A binder to this site on the KTSC domain-containing protein from Hyphomicrobiales has to satisfy two kinds of chemistry at once. The strands present aromatic and aliphatic side chains, while the neighboring loops carry acidic groups and an N-terminal stretch that mixes hydrophobic residues with an arginine.

Target sequence: MSIPDRELETSPLGGAITRDGQTVTVHIYRFAYTEDEWTLEVVGIDRSHIVWDETFESDLDAYEAFERAVAKDGIRSLTEDAPAGH

Starting nanobody (VHH): QVQLVESGGGLVQPGGSLRLSCAASGFNFRSYIMNWVRQPPGKGLEWVSGILPGGGSTTYADSVEGRFTIIRDNDKKMVYLQMTSLKTEDTAVYYCAREEIPPGTLRPSGIEVEGQGTQVTVSS

Modelled complex:
């Protein structure tokens, strides 16, 4: 089946982030060429995926949600079986 | 056991409306792109619409943009396709399908059709 590639726009605010000796990759993305809200996803070194249930009007808002989760529950909470909807 | 169960198809007149539903189970629904694809009579599969995890970003094939709306409900593990202003060219079997985003590349991996589909027939 031939399906056109659907390009994602990624925010430079994401990337590999290390706190307290633990590294996660923060992905902040949406479909390219849209004004859609941003998806926040965090991928741990153990390949766990945490996707926020909410979306964000700006990439900065998404990044700040990541920072709040780290501040509240620590970065290790993002590398385990954390509940969906952070 | 991965399952995707489509429903809501039927016979409608041109200009009519339908809402398709897709019930998902057996996988981490929240982390997948969800898509609708369709197969018109005697033709191959044609992509219709996609929606990112979280539900805030959507794309549409040119032929349906402005007429169709894709929605997801992560709590109920449901995907919907609201179709309006239906045309005879929209006649097809419609499938919902999941698509993974590999974390290393953030490049969608391609669509997996796993359900039986739901028939939509638009006829005057």
């Amino acid at each position: 089946m031939s399906i056109p590639d659907r390009e994602l726009e990624t925010s430079p605010l994401g990337g590999a982030i290390t706190r307290d000796g633990q590294t996660v990759t923060v992905h902040i993305y949406r479909f390219a060429y849209t004004e859609d809200e941003w998806t926040l996803e965090v991928v741990g070194i153990d390949r766990s995926h945490i996707v926020w249930d909410e979306t964000f009007e700006s990439d900065l808002d998404a990044y700040e949600a990541f920072e709040r989760a780290v501040a509240k529950d620590g970065i290790r909470s993002l590398t385990e079986d954390a509940p969906a909807g952070h | 056991q991965v399952q995707l169960v489509e429903s809501g198809g039927g016979l409608v007149q041109p200009g009519g409306s339908l809402r398709l539903s897709c019930a998902a189970s057996g996988f981490n629904f929240r982390s997948y792109i969800m898509n609708w694809v369709r197969q018109p009579p005697g033709k191959g599969l044609e992509w219709v619409s996609g929606i990112l995890p979280g539900g805030g970003s959507t794309t549409y094939a040119d032929s349906v943009e402005g007429r169709f709306t894709i929605i997801r409900d992560n709590d109920k593990k449901m995907v919907y396709l609201q179709m309006t202003s239906l045309k005879t060219e929209d006649t097809a079997v419609y499938y919902c399908a999941r698509e993974e985003i590999p974390p290393g590349t953030l490049r969608p991996s391609g669509i997996e059709v796993e359900g039986q589909g739901t028939q939509v027939t638009v006829s005057s």

Numbering runs sequentially along each chain and follows no antibody scheme. Every structure and outcome here is computed by a predictive model, and none comes from an experiment. Each candidate carries edits to the binder and is compared with the baseline, the best design so far.

The first candidate is T58S/P108F. Binder T58 hydrogen-bonds through its backbone to target D36, and binder P108 rests on target L8. The candidate ranks better and becomes the baseline. S58 keeps the backbone bond, while F108 spreads over target R6, E7, L8 and F31. The broader aromatic contact is a plausible reason, although the two edits are not tested apart.

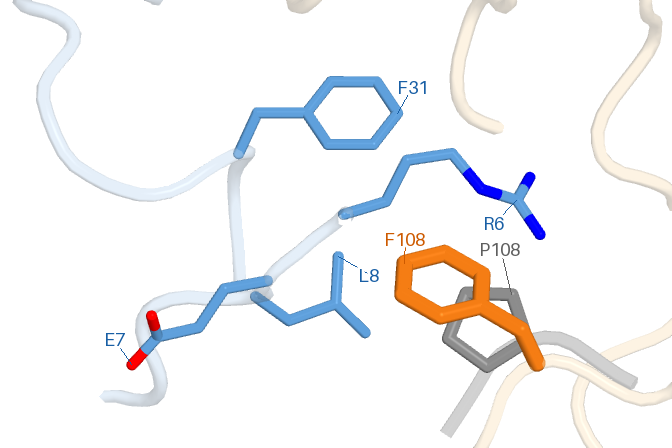
P108F beside target R6, E7, L8 and F31, with the old side chain gray, the new one orange and target residues blue. The close-ups each come from a single predicted structure, whose polar contacts are dashed; the description keeps to bonds found in a majority of the models.

In L52W/T59F, the original leucine sits among target L8, Y29, R30 and F31, and the threonine also touches target F31. The pair is predicted to be strongly deleterious and is dropped. No reliable pose emerges, so new contacts cannot be read. Two large rings may be more than this patch can accommodate.

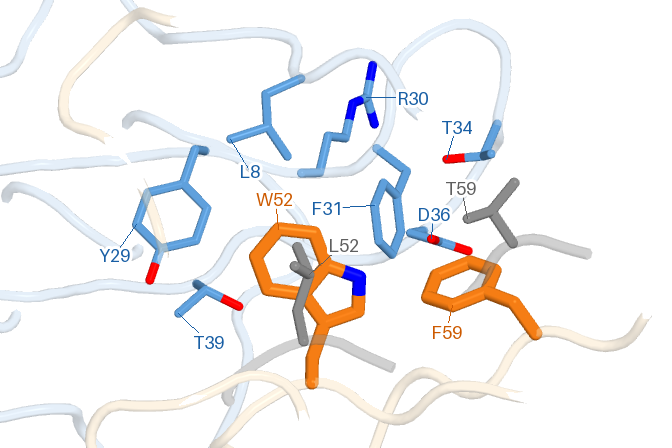
L52W/T59F with target L8, Y29, R30, F31, T34, D36 and T39.

S31P/Y32G replaces a serine that grazes target H49 and V51 and a tyrosine with no consistent target contact. It is predicted to improve binding, and both edits are carried forward. P31 now lies firmly against those two target residues, and binder P103 makes a backbone hydrogen bond to target H27. Proline may supply nonpolar surface while glycine lets the loop adjust, but their shares are unknown.

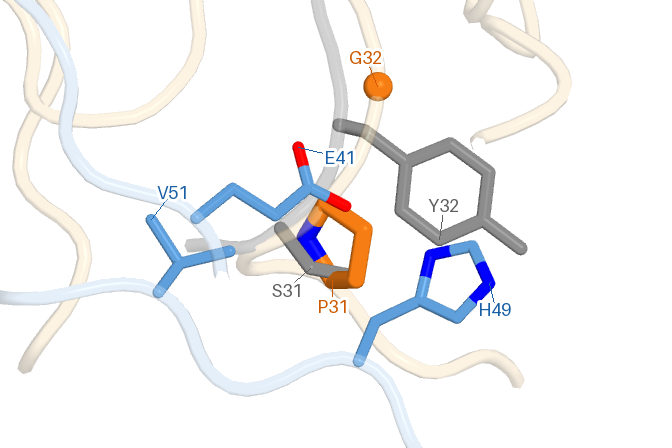
S31P/Y32G near target E41, H49 and V51.

L52K/F108A alters the leucine on target L8, Y29, R30 and F31, along with the phenylalanine covering target R6, E7, L8 and F31. It ranks far worse. In a shifted pose, K52 forms a salt bridge with target D36 and hydrogen bonds to target T39 and the E37 backbone, while A108 has no stable contact. The new polar bonds apparently cannot make up for the lost hydrophobic packing, though either edit could be responsible.

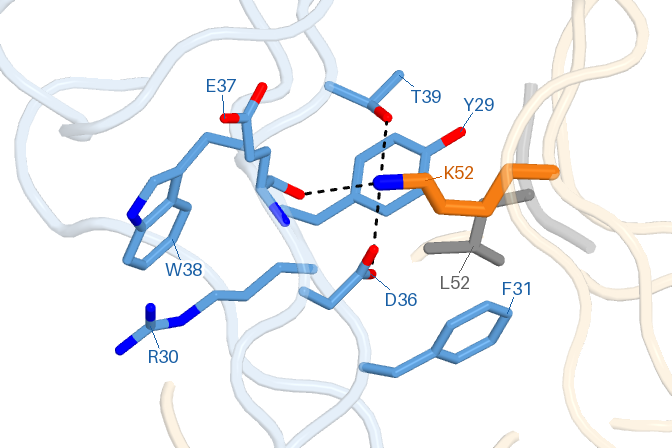
L52K among target Y29, R30, F31, D36, E37, W38 and T39.

L106G removes a side chain that lies against target H27 and Y29. The edit is predicted to be neutral, so the baseline keeps leucine. G106 makes no lasting contact, and binder P103 settles against target H27, giving up its hydrogen bond there and its contacts with target V43 and H49. The leucine's packing seems dispensable.

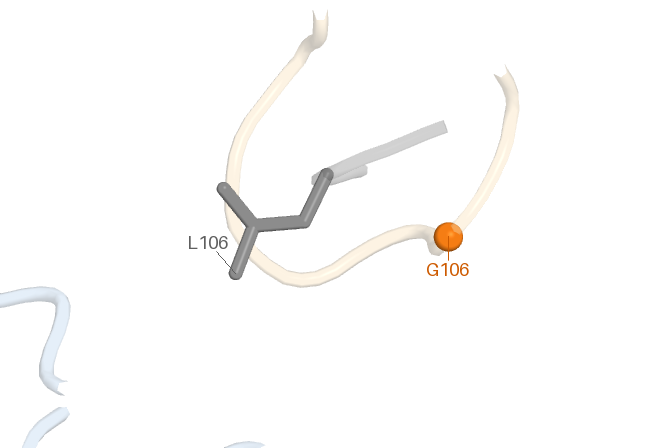
L106G, with the old binder laid onto the new pose and no target residue close enough to draw.

P102D changes a proline that has no persistent contact with the target. This candidate ranks better, and D102 joins the baseline. The aspartate finds no steady partner either. Binder P103 now leans on target H27 and Y29, losing its hydrogen bond and its contacts with target V43 and H49, and binder L106 reaches target L8. An indirect effect on loop shape is possible, but the contacts do not clearly explain the gain.

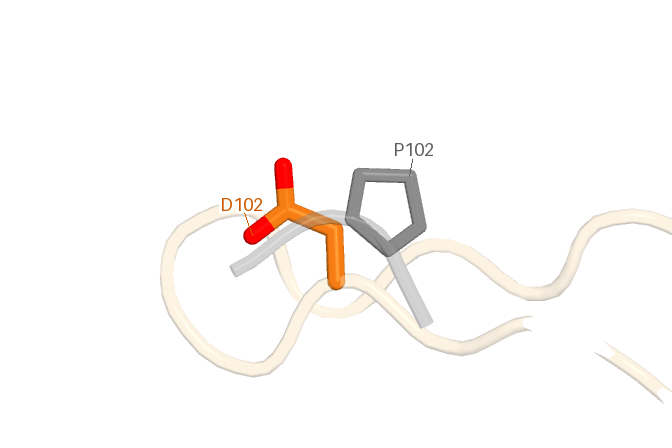
P102D, with no target residue near enough to be shown.

Next is I33Q/P53Y. Binder I33 only brushes target R6, whereas binder P53 touches target V51 and hydrogen-bonds through its backbone to target T39. The edits are predicted to impair binding severely, and the complex has no dependable pose. Losing proline may disturb the loop that faces the strands, although a cost from the polar glutamine cannot be excluded.

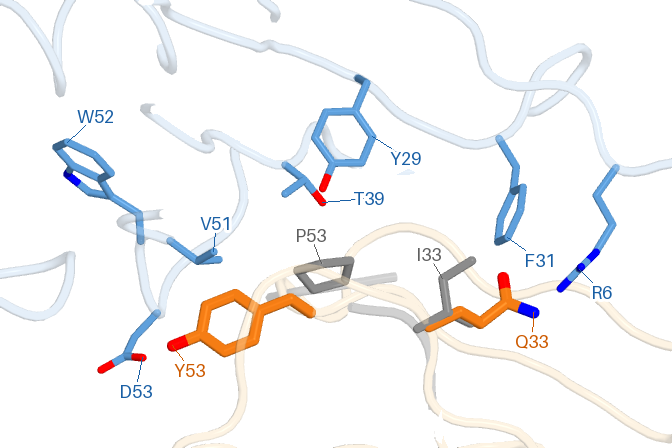
I33Q/P53Y laid onto the earlier design's pose, with target R6, Y29, F31, T39, V51, W52 and D53.

S57R replaces a serine that nestles against target R30 and D36, hydrogen-bonding to that aspartate and to the target F31 backbone. The result ranks far worse. R57 touches target F31 and forms a salt bridge with D36, but the serine's hydrogen bonds are gone. Binder L52 also loses target Y29 and R30, and binder G56 loses its backbone bond to target E37. A close polar fit appears to matter more here than opposite charge.

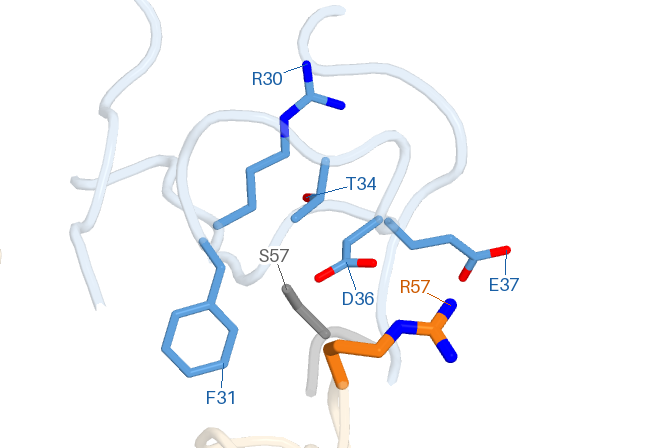
S57R with target R30, F31, T34, D36 and E37.

P53Q/F108A edits the proline at target T39 and V51 and the phenylalanine that now rests on target R6 and L8. The prediction is strongly deleterious. Q53 contacts target T39 and V51 and hydrogen-bonds to target Y29, but lacks the backbone bond to T39. A108 scarcely reaches target R6. Both the missing bond and the missing ring are plausible costs.

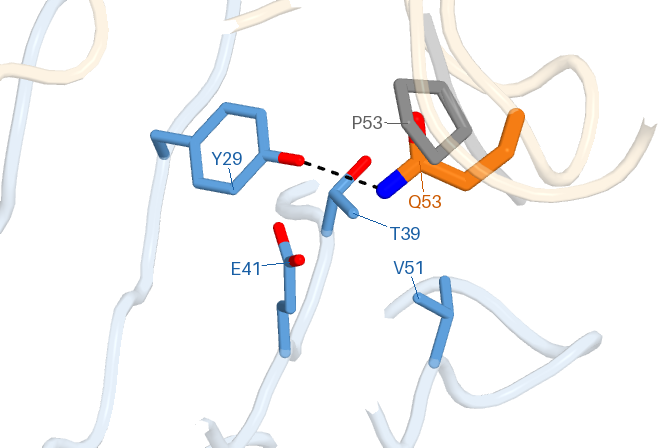
P53Q beside target Y29, T39, E41 and V51.

G56N adds a side chain to a glycine whose backbone hydrogen-bonds to the backbone of target E37. It ranks worse. N56 touches and hydrogen-bonds to target T55, and the E37 bond is absent from this model. Glycine may allow a backbone shape or a close approach that a side chain makes less comfortable.

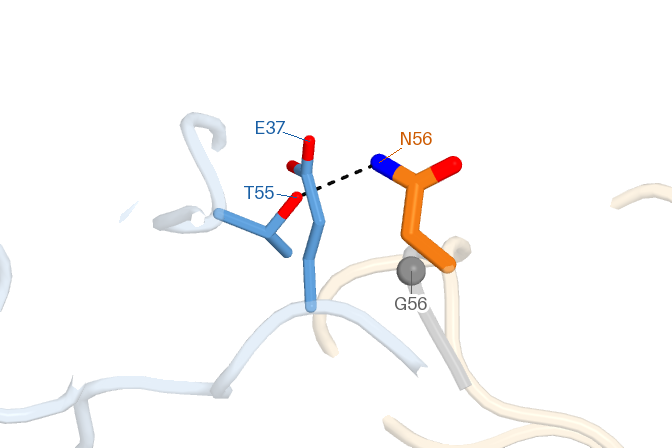
G56N with target E37 and T55.

R30Y/P103V exchanges the binder arginine that is salt-bridged to target D53 and the proline lying on target H27 and Y29. The ranking is essentially unchanged, and neither edit is kept. Y30 rests on target V51, which binder P31 no longer does, and V103 retains both of the proline's partners. The salt bridge looks replaceable and valine seems an adequate stand-in, unless opposing effects cancel.

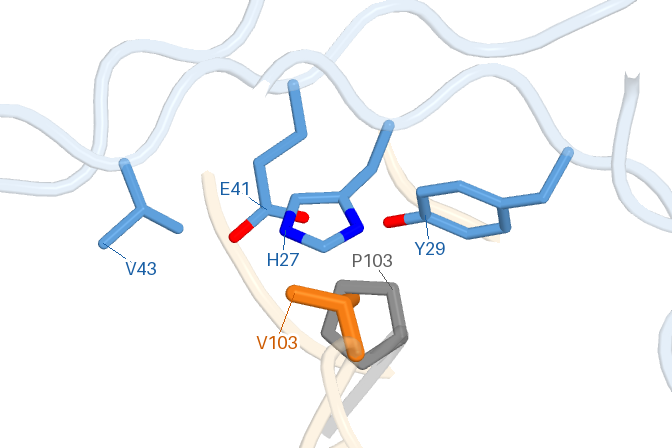
P103V near target H27, Y29, E41 and V43.

With P31L/L52V, the residues replaced are a proline on target V51 and the leucine spanning target L8, Y29, R30 and F31. Predicted binding is greatly impaired. L31 contacts target H49 instead, and V52 reaches only target Y29 and F31. Valine may be too short to fill the patch despite being hydrophobic, though the loss of proline could also contribute.

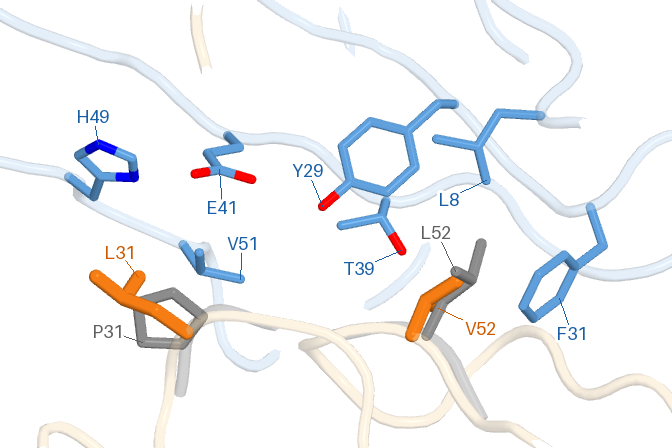
P31L/L52V with target L8, Y29, F31, T39, E41, H49 and V51.

N28I/T59S changes an asparagine with no regular target partner and a threonine that touches target R6 and F31. This pair ranks worse than the baseline. I28 remains unengaged, and S59 keeps only the F31 contact. Threonine's methyl group may provide useful packing, or the isoleucine may carry a cost that the contacts do not reveal.

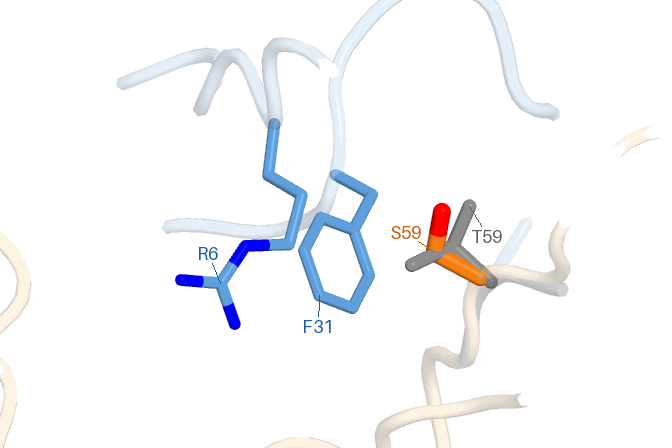
T59S beside target R6 and F31.

S57G takes away the side chain of the serine that hydrogen-bonds to target D36 and the F31 backbone. The edit is predicted to be deleterious. G57 only skims those residues, binder L52 loses target L8 and Y29, and the bond from binder G56 to target E37 disappears. Since arginine and glycine both unsettle the same neighbors, the serine's hydroxyl probably helps hold the whole loop in place.

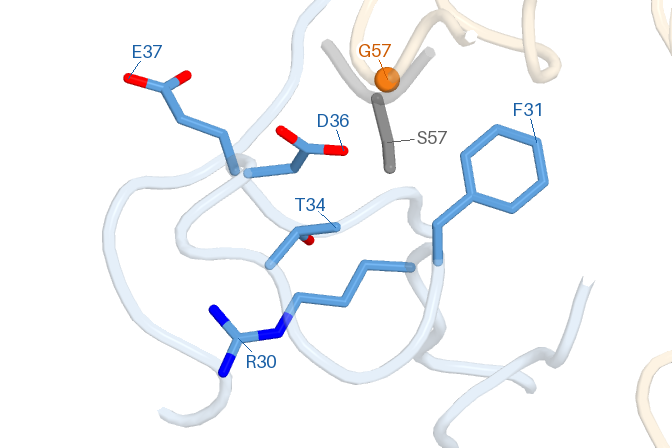
S57G among target R30, F31, T34, D36 and E37.

R30S/G56N involves the arginine paired with target D53 and the glycine bonded to the target E37 backbone. The candidate ranks worse. S30 makes only a glancing contact with target V51. N56 again hydrogen-bonds to target T55, but this time keeps the E37 backbone bond. Loss of that bond therefore cannot explain both asparagine results, and a preference for glycine's size or flexibility fits better, with the lost salt bridge a possible added factor.

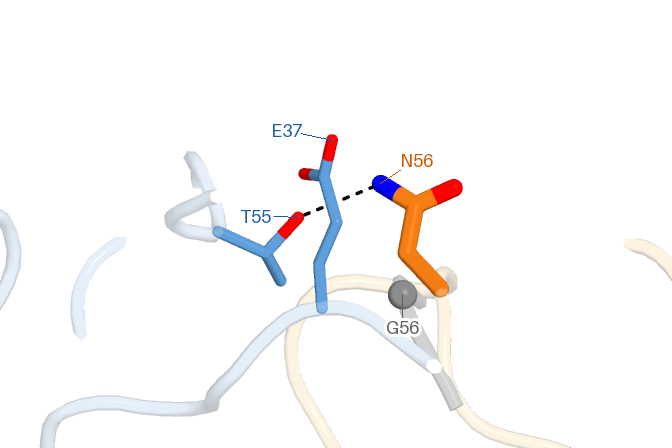
G56N, from the R30S/G56N candidate, next to target E37 and T55.

P53Q/S57Y replaces the proline that meets target T39 and V51 and the serine that engages target R30, F31 and D36. It ranks far worse, with no trustworthy placement on the target. Losing the serine's close fit is a likely contributor given the single edits at that position, but there are no contacts to confirm it.

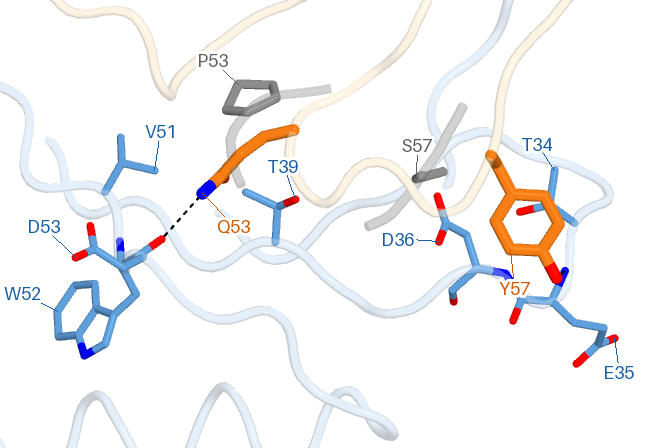
P53Q/S57Y with target T34, E35, D36, T39, V51, W52 and D53.

G54K puts lysine in place of a glycine in light contact with target V51, W52, D53 and T55. It is predicted to impair binding sharply. K54 presses on target V51 and forms a salt bridge with D53, but the pose shifts. Binder R30 loses its own bridge to that aspartate, binder P31 leaves target V51, and binder V37 leaves target M1. The lysine seems to gain its partners by displacing the rest of the interface.

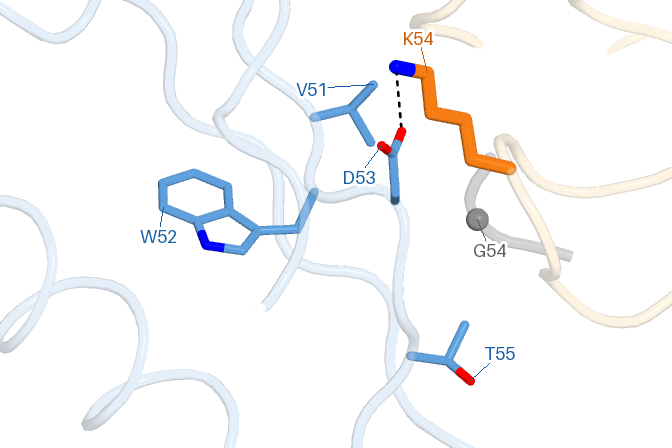
G54K beside target V51, W52, D53 and T55.

R30N/G54K changes the same glycine together with the binder arginine that pairs with target D53. This candidate also ranks far worse. K54 again bridges to D53 and adds a hydrogen bond to the target V51 backbone, N30 hardly meets V51, and the pose moves once more. Removing the arginine brings no rescue, so a lack of room for lysine is more likely than competition between two positive charges.

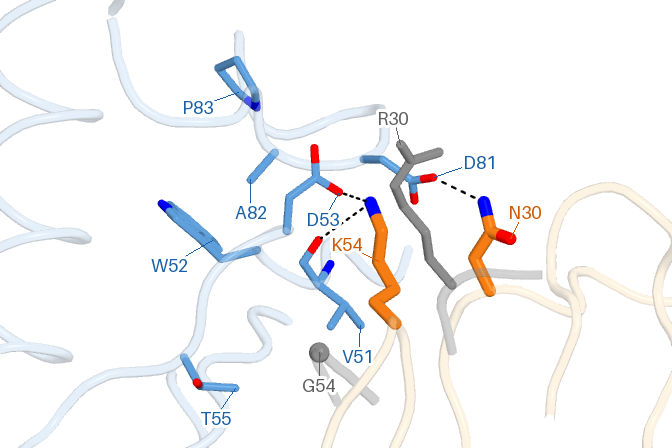
R30N/G54K with target V51, W52, D53, T55, D81, A82 and P83.

P53G/G56S edits two residues that make backbone hydrogen bonds, the proline to target T39 and the glycine to target E37. The combination is predicted to be deleterious. Both bonds vanish, G53 keeps only a faint contact with target V51, and S56 hydrogen-bonds to target T55. The loop may need rigidity at binder position 53 and freedom at 56, although this pair cannot separate the two effects.

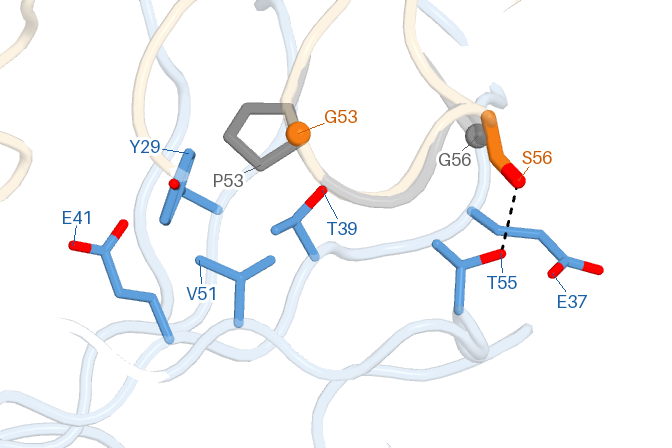
P53G/G56S near target Y29, E37, T39, E41, V51 and T55.

The best design overall is the baseline carrying S31P/Y32G/T58S/P102D/P108F. It ranks far better than the starting nanobody, and its interface is predicted with confidence.

Final sequence: QVQLVESGGGLVQPGGSLRLSCAASGFNFRPGIMNWVRQPPGKGLEWVSGILPGGGSSTYADSVEGRFTIIRDNDKKMVYLQMTSLKTEDTAVYYCAREEIDPGTLRFSGIEVEGQGTQVTVSS

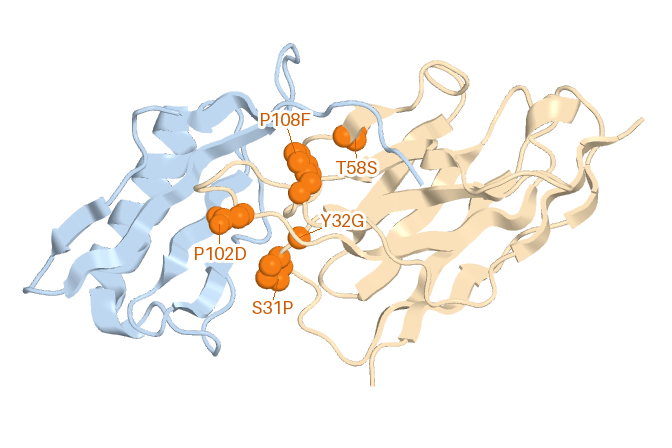
The whole final complex, with the target pale blue, the binder pale orange and side chains that differ from the start as orange spheres.

For this target, the predictions favor a closely fitted binder loop from position 52 to 59. Single edits give the clearest evidence, supporting glycine at 54 and 56 and a small hydrogen-bonding serine at 57, facing target D36 and the F31 backbone. Paired edits suggest a medium-sized hydrophobic leucine at 52 for target L8, Y29, R30 and F31, proline at 53 for target T39 and V51, and threonine at 59.

Around that loop, the favored design has an aromatic ring at binder 108 over target R6 and L8, proline at 31 against target V51 with glycine beside it, and aspartate at 102 for reasons that remain unclear. Binder V37, L45, W47 and I111 cover the target's hydrophobic N-terminus, and binder E99 pairs with target R6, though no edit tests these. Binder 106 appears tolerant of change, as may be 30 and 103. The predictions disfavor crowding the 52 to 59 loop, trimming its fitted side chains, or placing lysine or arginine in it to reach target D36 or D53. Those salt bridges form in the models, but established contacts are lost and the candidates rank far worse.